# Shaping a minibinder for a Dongia polysaccharide export protein

How does a small protein hold on to a surface that is partly oily and partly charged? This site, on a polysaccharide biosynthesis/export family protein from Dongia, mixes hydrophobic side chains and exposed backbone on its strands with charged groups on nearby loops. A partner has to cover the former without stranding the latter away from water.

Target sequence, possibly a single domain: MENPHKPHLDLSLLKVVMLTAGLSLTPGVSFAQSAASAAPLPKPAFPEYTVNGGDTLHITVWKEQNLDKDVTVQPDGKISFPLVGDLEAVGKTTNEIRHDIAESLRKSDYFPDLKDPEVDVSVVKATGNAISVVGQVKLPGTFHVEGPVDVMQAISLAGGLTPFAGKRHILILRREGGKQVGIPFNYSDIEDGEQLDKNIVLRSGDVVVVPD

Starting minibinder, 73 residues: PDDDEFDFEEVSELFRALDKGNIDYFVVDDDGKIELVSDSGQNFESEEMREELYQMLKRFMRAFMRRLRERQQ

Here is the predicted structure of the unmutated complex.
Amino acid sequence: MENPHKPHLDLSLLKVVMLTAGLSLTPGVSFAQSAASAAPLPKPAFPEYTVNGGDTLHITVWKEQNLDKDVTVQPDGKISFPLVGDLEAVGKTTNEIRHDIAESLRKSDYFPDLKDPEVDVSVVKATGNAISVVGQVKLPGTFHVEGPVDVMQAISLAGGLTPFAGKRHILILRREGGKQVGIPFNYSDIEDGEQLDKNIVLRSGDVVVVPD
Amino acid sequence: PDDDEFDFEEVSELFRALDKGNIDYFVVDDDGKIELVSDSGQNFESEEMREELYQMLKRFMRAFMRRLRERQQ
């Protein structure tokens, strides 16, 4: 009910819902407190980072100094860790990778006493995290970024829009599951402080297209 | 003046129609079929209005992707 009545206003273009369906951690989803007794808290506004090819991960196992290493995510999307072997990493959060490593170590014959391994996984260098900005920007190209970057920041990395940019007709292209997803973006609205939820955080491989 | 050319007014009309229809994003498959997605529900007064948007978007994406490929070469 709350979302339908908001589209009836000029400012109702604040369509948070697009990001909540695709990203449970989008910035536009803050709180859904309605019932006094049991209302669940909204999910965090920040999407969880998923590992990309070329990333460097630091993996440690508590009390196991020989299992303290930096590993690079290979082009096939896997990491290689001692005694565990190859594991899928691309598209997973550090918590998911942590659980996979712990499970593999638990099943290993190398450490029969390692019943509940405490594994820590962190991203040391997110060199596989890249976005592209093309079209009517001053410095079109691919930008390797160390952390979350939203659309306005991506355009800023590209030096800003040219005078010929179609500010209201920017399109974010994203591949998901072998399909092309197109997400409309209105720079003018964001610039005016409107529809700020539409200034979404980009995922690796996203292309921001700024038409004439 | 054919289906593969869009001027500023046509692009503006398309983006406005996406907003009126409450469309959050769209998905294009390998065959060029388009799915319009709305988390809160599509808002079209008629099926004809939705079909008009779909055809306009299909034409736009074809022209848009062609121009994008040409500019990046």
């Amino acid at each position: 009910m709350e979302n339908p009545h908001k589209p009836h206003l000029d400012l109702s273009l604040l369509k948070v819902v697009m990001l909540t369906a695709g990203l449970s951690l989008t910035p536009g989803v803050s709180f859904a407190q309605s019932a006094a007794s049991a209302a669940p808290l909204p999910k965090p506004a920040f999407p969880e980072y998923t590992v990309n090819g070329g990333d460097t991960l630091h993996i440690t196992v508590w009390k196991e100094q020989n299992l303290d290493k930096d590993v690079t995510v290979q082009p096939d999307g896997k990491i290689s860790f001692p005694l565990v072997g190859d594991l899928e990493a691309v598209g997973k959060t550090t918590n998911e990778i942590r659980h996979d490593i712990a499970e593999s170590l638990r099943k290993s014959d190398y450490f029969p006493d390692l019943k509940d391994p405490e594994v820590d996984v962190s991203v040391v260098k997110a060199t596989g995290n890249a976005i592209s900005v093309v079209g009517q920007v001053k410095l079109p190209g691919t930008f390797h970024v160390e952390g979350p970057v939203d659309v306005m920041q991506a355009i800023s990395l590209a030096g800003g829009l040219t005078p010929f940019a179609g500010k209201r007709h920017i399109l974010i292209l994203r591949r998901e599951g072998g399909k092309q997803v197109g997400i409309p973006f209105n720079y003018s609205d964001i610039e005016d402080g409107e529809q700020l939820d539409k200034n979404i955080v980009l995922r690796s491989g996203d292309v921001v297209v700024v038409p004439d | 003046p054919d289906d593969d050319e869009f001027d500023f007014e046509e692009v503006s009309e398309l983006f406005r129609a996406l907003d009126k229809g409450n469309i959050d994003y769209f998905v294009v498959d390998d065959d060029g079929k388009i799915e319009l997605v709305s988390d809160s529900g599509q808002n079209f007064e008629s099926e004809e209005m939705r079909e008009e948007l779909y055809q306009m978007l299909k034409r736009f994406m074809r022209a848009f992707m062609r121009r994008l490929r040409e500019r990046q070469q």

The binder approaches with two helices and a strand that pairs with the target's backbone at Q180 and G182. All structures and binding effects here are inferred by computation, not observed. Each candidate is built from, and compared with, the best so far, called the working design.

1. Q: What does S12D do in the binder's first helix, where serine only grazes the target's H169? A: It is predicted to boost binding and is kept. The pose shifts, D12 forms a salt bridge with the target's R168, and the binder's F15 also reaches that arginine. Pairing opposite charges is the likely benefit.

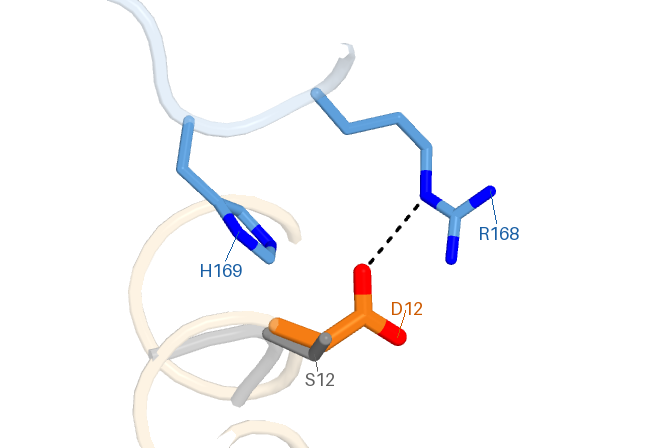
S12D beside the target's R168 and H169, with the old side chain gray, the new one orange and target residues blue. The close-ups each come from a single predicted structure, whose polar contacts are dashed; the text follows the consensus of the predictions, so the two can differ.

2. Q: How does F26V fare in the binder's first strand, where phenylalanine rests against the target's L171 and G182 and shares a backbone hydrogen bond with G182? A: Binding is predicted to weaken sharply, and the candidate is dropped. No reliable pose emerges. Valine suits strands, but probably cannot cover the surface that the broad ring does.

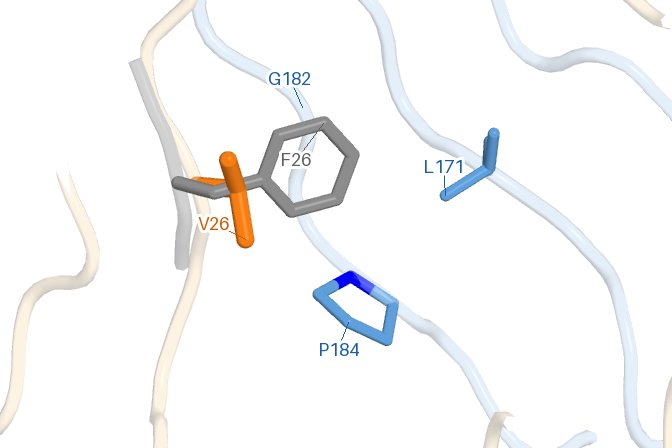
F26V with the target's L171, G182 and P184.

3. Q: What comes of Q72L near the end of the binder's second helix, where glutamine makes no lasting target contact? A: The replacement is predicted to strengthen binding and joins the working design. Leucine stays clear of the target too. Elsewhere, the binder's D12 settles against the target's H169, while its F15 leaves R168 and its R67 loses a salt bridge to D212. These contacts do not explain the gain.

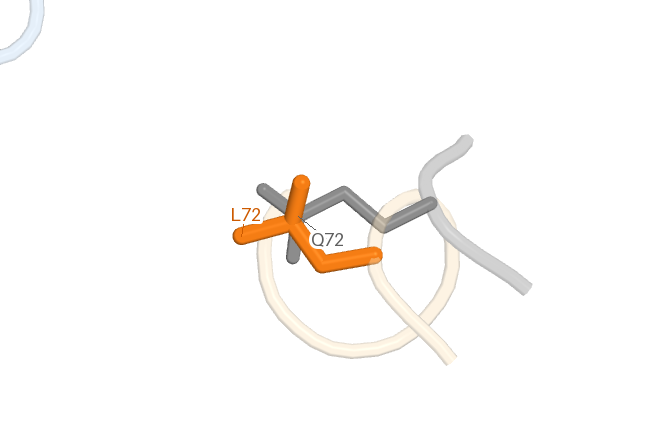
Q72L, with no target residue near enough to draw.

4. Q: What happens with F8M, F60I and R71A together? In the binder's first helix, F8 lies against the target's H169; in the second, F60 brushes L171 and R71 has no stable partner. A: The set is predicted to diminish binding greatly and is discarded. M8 touches the target's H169 and D212, while I60 and A71 make no lasting contact. The pose moves, and the binder's F64 trades L173 and V209 for P211. That disturbed packing may be the cost, but no single replacement can be blamed.

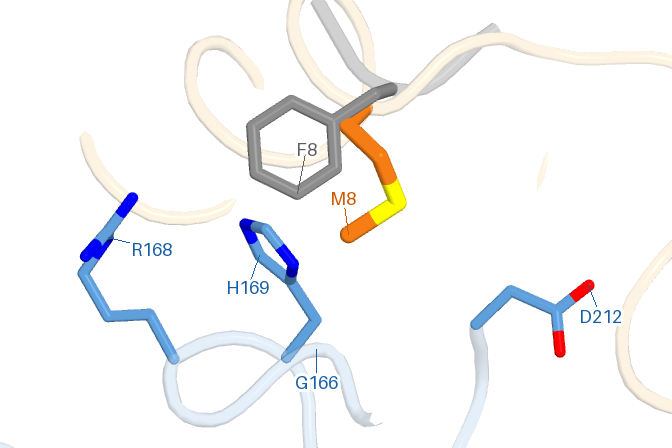
F8M among the target's G166, R168, H169 and D212.

5. Q: What about P1S, F15Y and V27I? The binder's P1 is away from the target, F15 in the first helix sits against H169 and P184, and V27 in the first strand contacts K179 and V181. A: Together they are predicted to boost binding, and all are carried forward. In a shifted pose, Y15 packs against the target's R168, H169, I170 and P184 and hydrogen-bonds to the backbone of H169 and I170. I27 touches only K179, and S1 remains free. Tyrosine's added hydroxyl is a plausible source of the gain, though it is not tested alone.

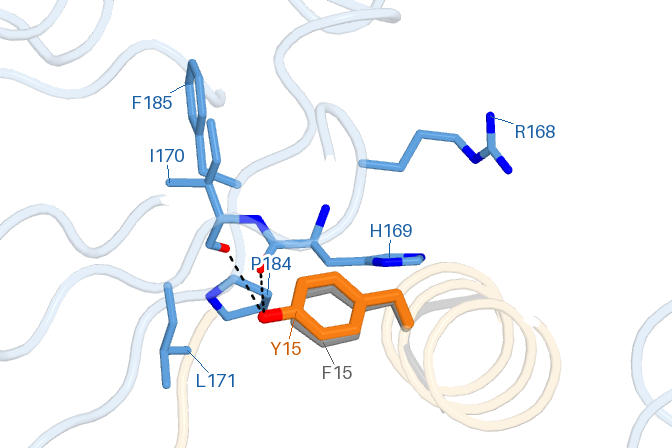
F15Y with the target's R168, H169, I170 and P184.

6. Q: Does K33N matter in the binder's second strand, where lysine has no regular contact with the target? A: Predicted binding is essentially unchanged, so the working design keeps lysine. Although the pose shifts, asparagine also finds no partner, suggesting that this charge contributes little.

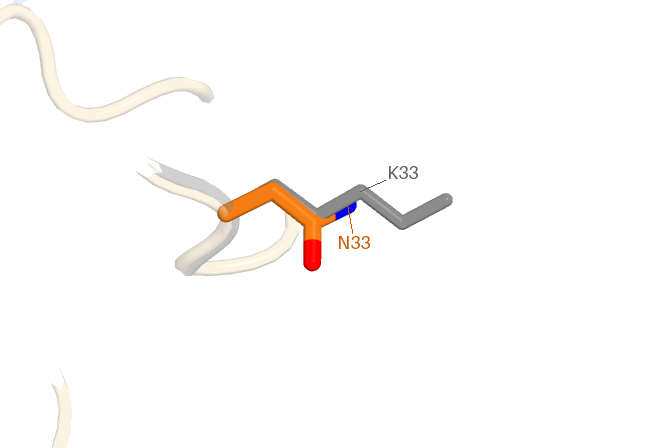
K33N, with no target residue close enough to show.

7. Q: How do F64M, M65L and R71E play out in the binder's second helix? F64 covers the target's L171, L173 and V209, M65 skims L173, and R71 now forms a salt bridge with D212. A: This combination is predicted to weaken binding and is set aside. M64 retains only V209, L65 still skims L173, and E71 has no partner, though the binder's R67 picks up D212 as the pose moves. Reduced hydrophobic cover and the charge reversal could each contribute.

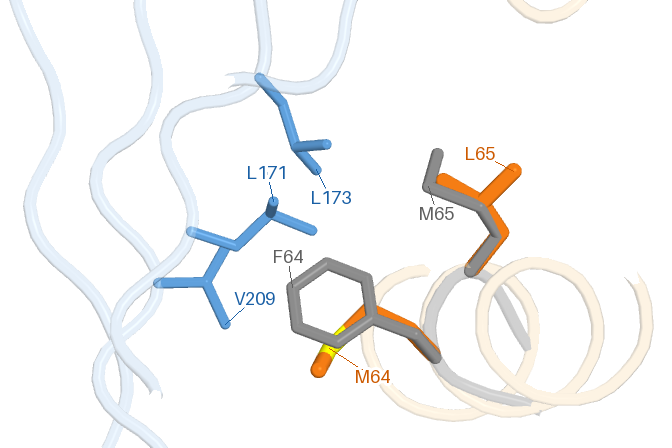
F64M and M65L by the target's L171, L173 and V209.

8. Q: What follows from E52R, at a glutamate in the binder's second helix that does not engage the target? A: No appreciable change in binding is predicted, and E52 stays. Arginine also lacks a steady contact, so the reversed charge probably has little to act on.

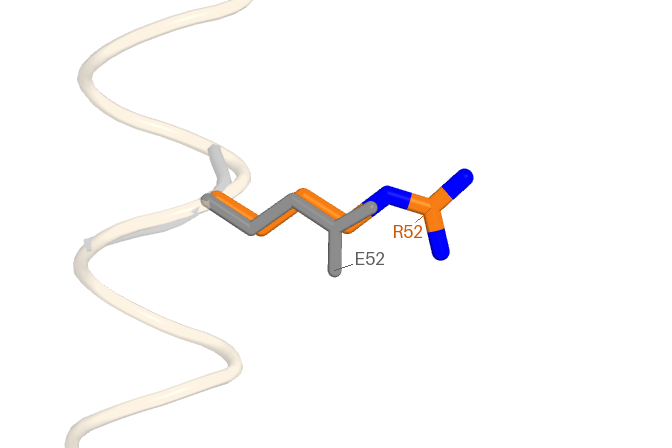
E52R, with no target residue within drawing range.

9. Q: What is the effect of F26Y, which adds a hydroxyl to the binder's ring lying on the target's L171 and G182? A: It is predicted to diminish binding severely and is rejected. The candidate has no dependable pose. An aromatic ring is evidently not enough; the hydroxyl may lack room or a hydrogen-bond partner.

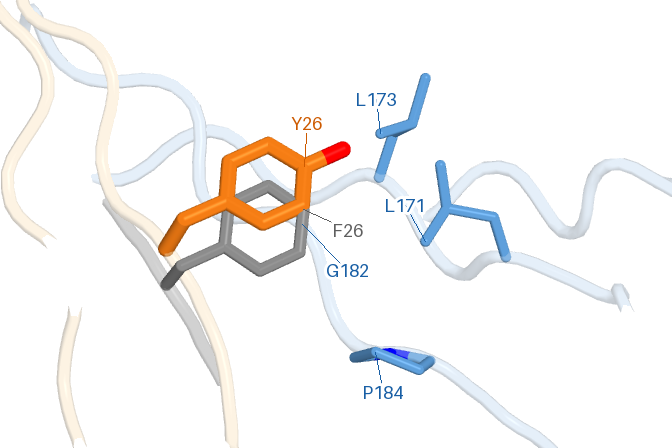
F26Y alongside the target's L171, L173, G182 and P184.

10. Q: And F26M, which swaps that same ring over the target's L171 and G182 for a flexible hydrophobic chain? A: Again binding is predicted to weaken drastically, so phenylalanine remains. No trustworthy pose is found. Taken with valine and tyrosine, this suggests that the site needs the particular shape of a flat, wholly nonpolar ring.

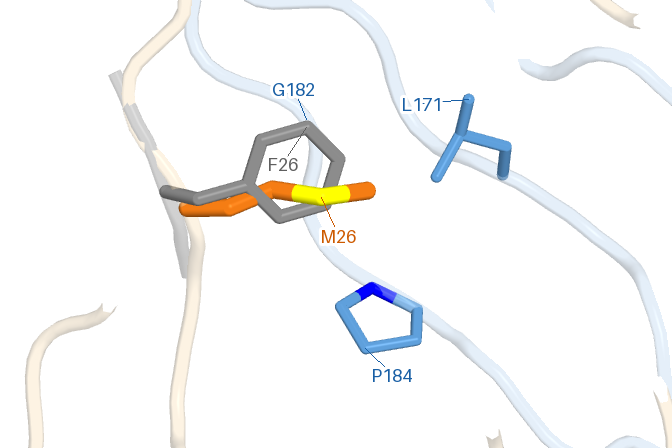
F26M next to the target's L171, G182 and P184.

11. Q: What does F64M do alone, at the binder's ring spanning the target's L171, L173 and V209? A: It is predicted to diminish binding and is not adopted. The pose shifts and methionine holds only V209, while the binder's D29 gains contact with K179. The slimmer side chain likely fits this patch less well, which could account for the result of candidate 7.

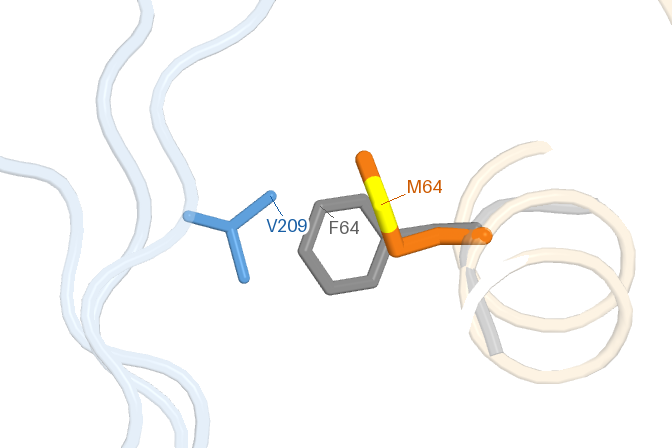
F64M near the target's V209.

12. Q: Where do L18M, R67I and L68M lead? L18 in the binder's first helix just reaches the target's P184; in the second helix, R67 has no persistent contact and L68 grazes L173. A: The trio is predicted to weaken binding greatly and is left behind. M18 packs against the target's P184 and M68 against V134 and V207, while I67 stays free. However, the pose changes, separating the binder's F8 from H169, D12 from R168 and Y15 from I170. The new packing probably fails to repay those losses.

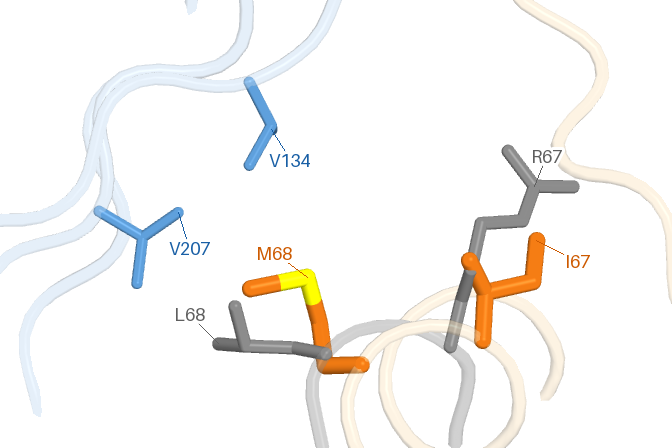
L68M and R67I with the target's V134 and V207.

13. Q: What about L68M by itself, where the binder's leucine makes only glancing contact with the target's L173? A: Predicted binding holds about level, and the working design stands. Methionine reaches the target's V209 in a shifted pose. The loss in candidate 12 therefore seems to involve L18M, R67I or the combination.

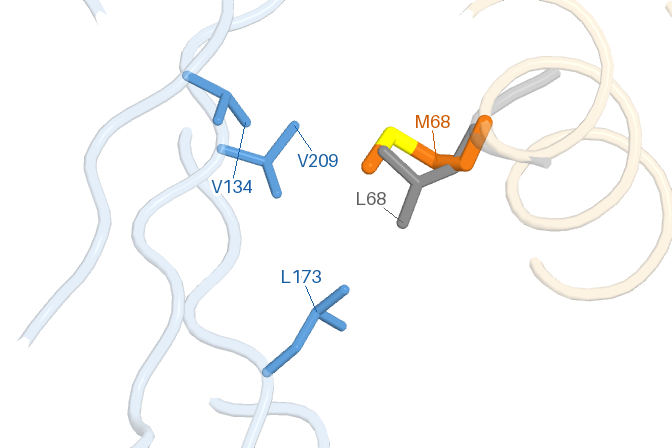
L68M amid the target's V134, L173 and V209.

14. Q: How does D39Y turn out, at a binder loop aspartate with no consistent target contact? A: It is predicted to diminish binding steeply, so aspartate is retained. Y39 leans on the target's K43, outside the main site, and the pose moves, with the binder's M61 losing L171. The new contact may draw the binder out of place, or the loop may depend on aspartate for its shape.

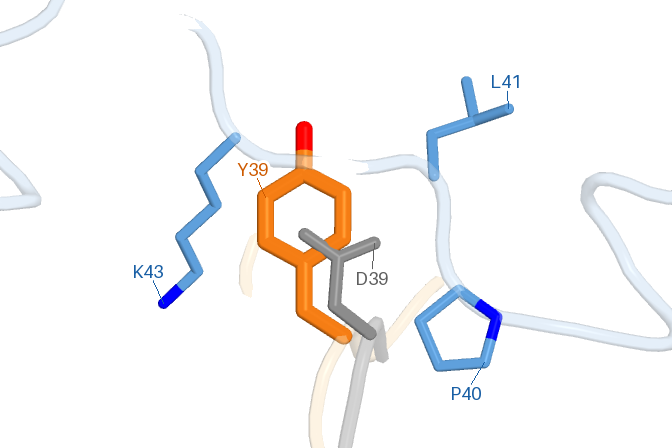
D39Y with the target's P40, L41 and K43.

15. Q: What results from F64M, R67I and R71E in the binder's second helix? F64 lies across the target's L171, L173 and V209, R67 is unengaged, and R71 pairs with D212. A: Binding is predicted to weaken by a wide margin, and none is kept. In an altered pose, M64 contacts the target's L171, V209 and P211, I67 meets V209, and E71 meets V134. The R71 salt bridge disappears, and the binder's Y15 loses I170 and its M61 loses L171. R67I appears in both this candidate and candidate 12, making it a suspect, but it is never isolated.

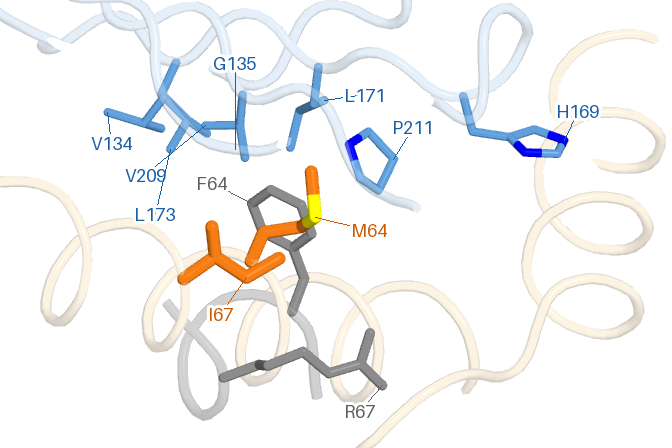
F64M and R67I facing the target's V134, L171, L173, V209 and P211.

The best design overall is candidate 5, carrying P1S, S12D, F15Y, V27I and Q72L. Its interface is modelled with confidence, and it is predicted to bind far more strongly than the start.

Final sequence: SDDDEFDFEEVDELYRALDKGNIDYFIVDDDGKIELVSDSGQNFESEEMREELYQMLKRFMRAFMRRLRERLQ

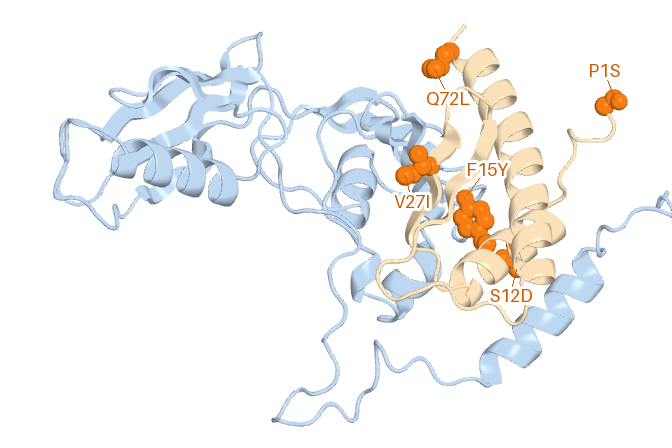
The final complex, with the target pale blue, the binder pale orange and the side chains that differ from the start as orange spheres.

What does this target want? The predictions favor a binder strand paired through F26 and V28 with the backbone of the target's G182 and Q180, and a hydrophobic center over the target's L171, L173 and V209. Binder position 26 is the strictest tested, accepting none of the alternatives to phenylalanine. Position 64 also prefers phenylalanine to methionine, with M61 helping to cover L171.

Around that center, the predictions favor polar partners: aspartate at binder position 12 for the target's R168 and, less certainly, tyrosine at 15 for the backbone of H169 and I170. The final model also pairs the binder's R71 with D212, D24 with K198 and D19 with Q195, though none of these is tested separately.

Binder positions 33, 52 and 68 tolerate the replacements tried. The predictions argue against replacing the central rings, putting tyrosine at 39, or accepting new hydrophobic contacts that pull the first helix away from the target's R168, H169 and I170.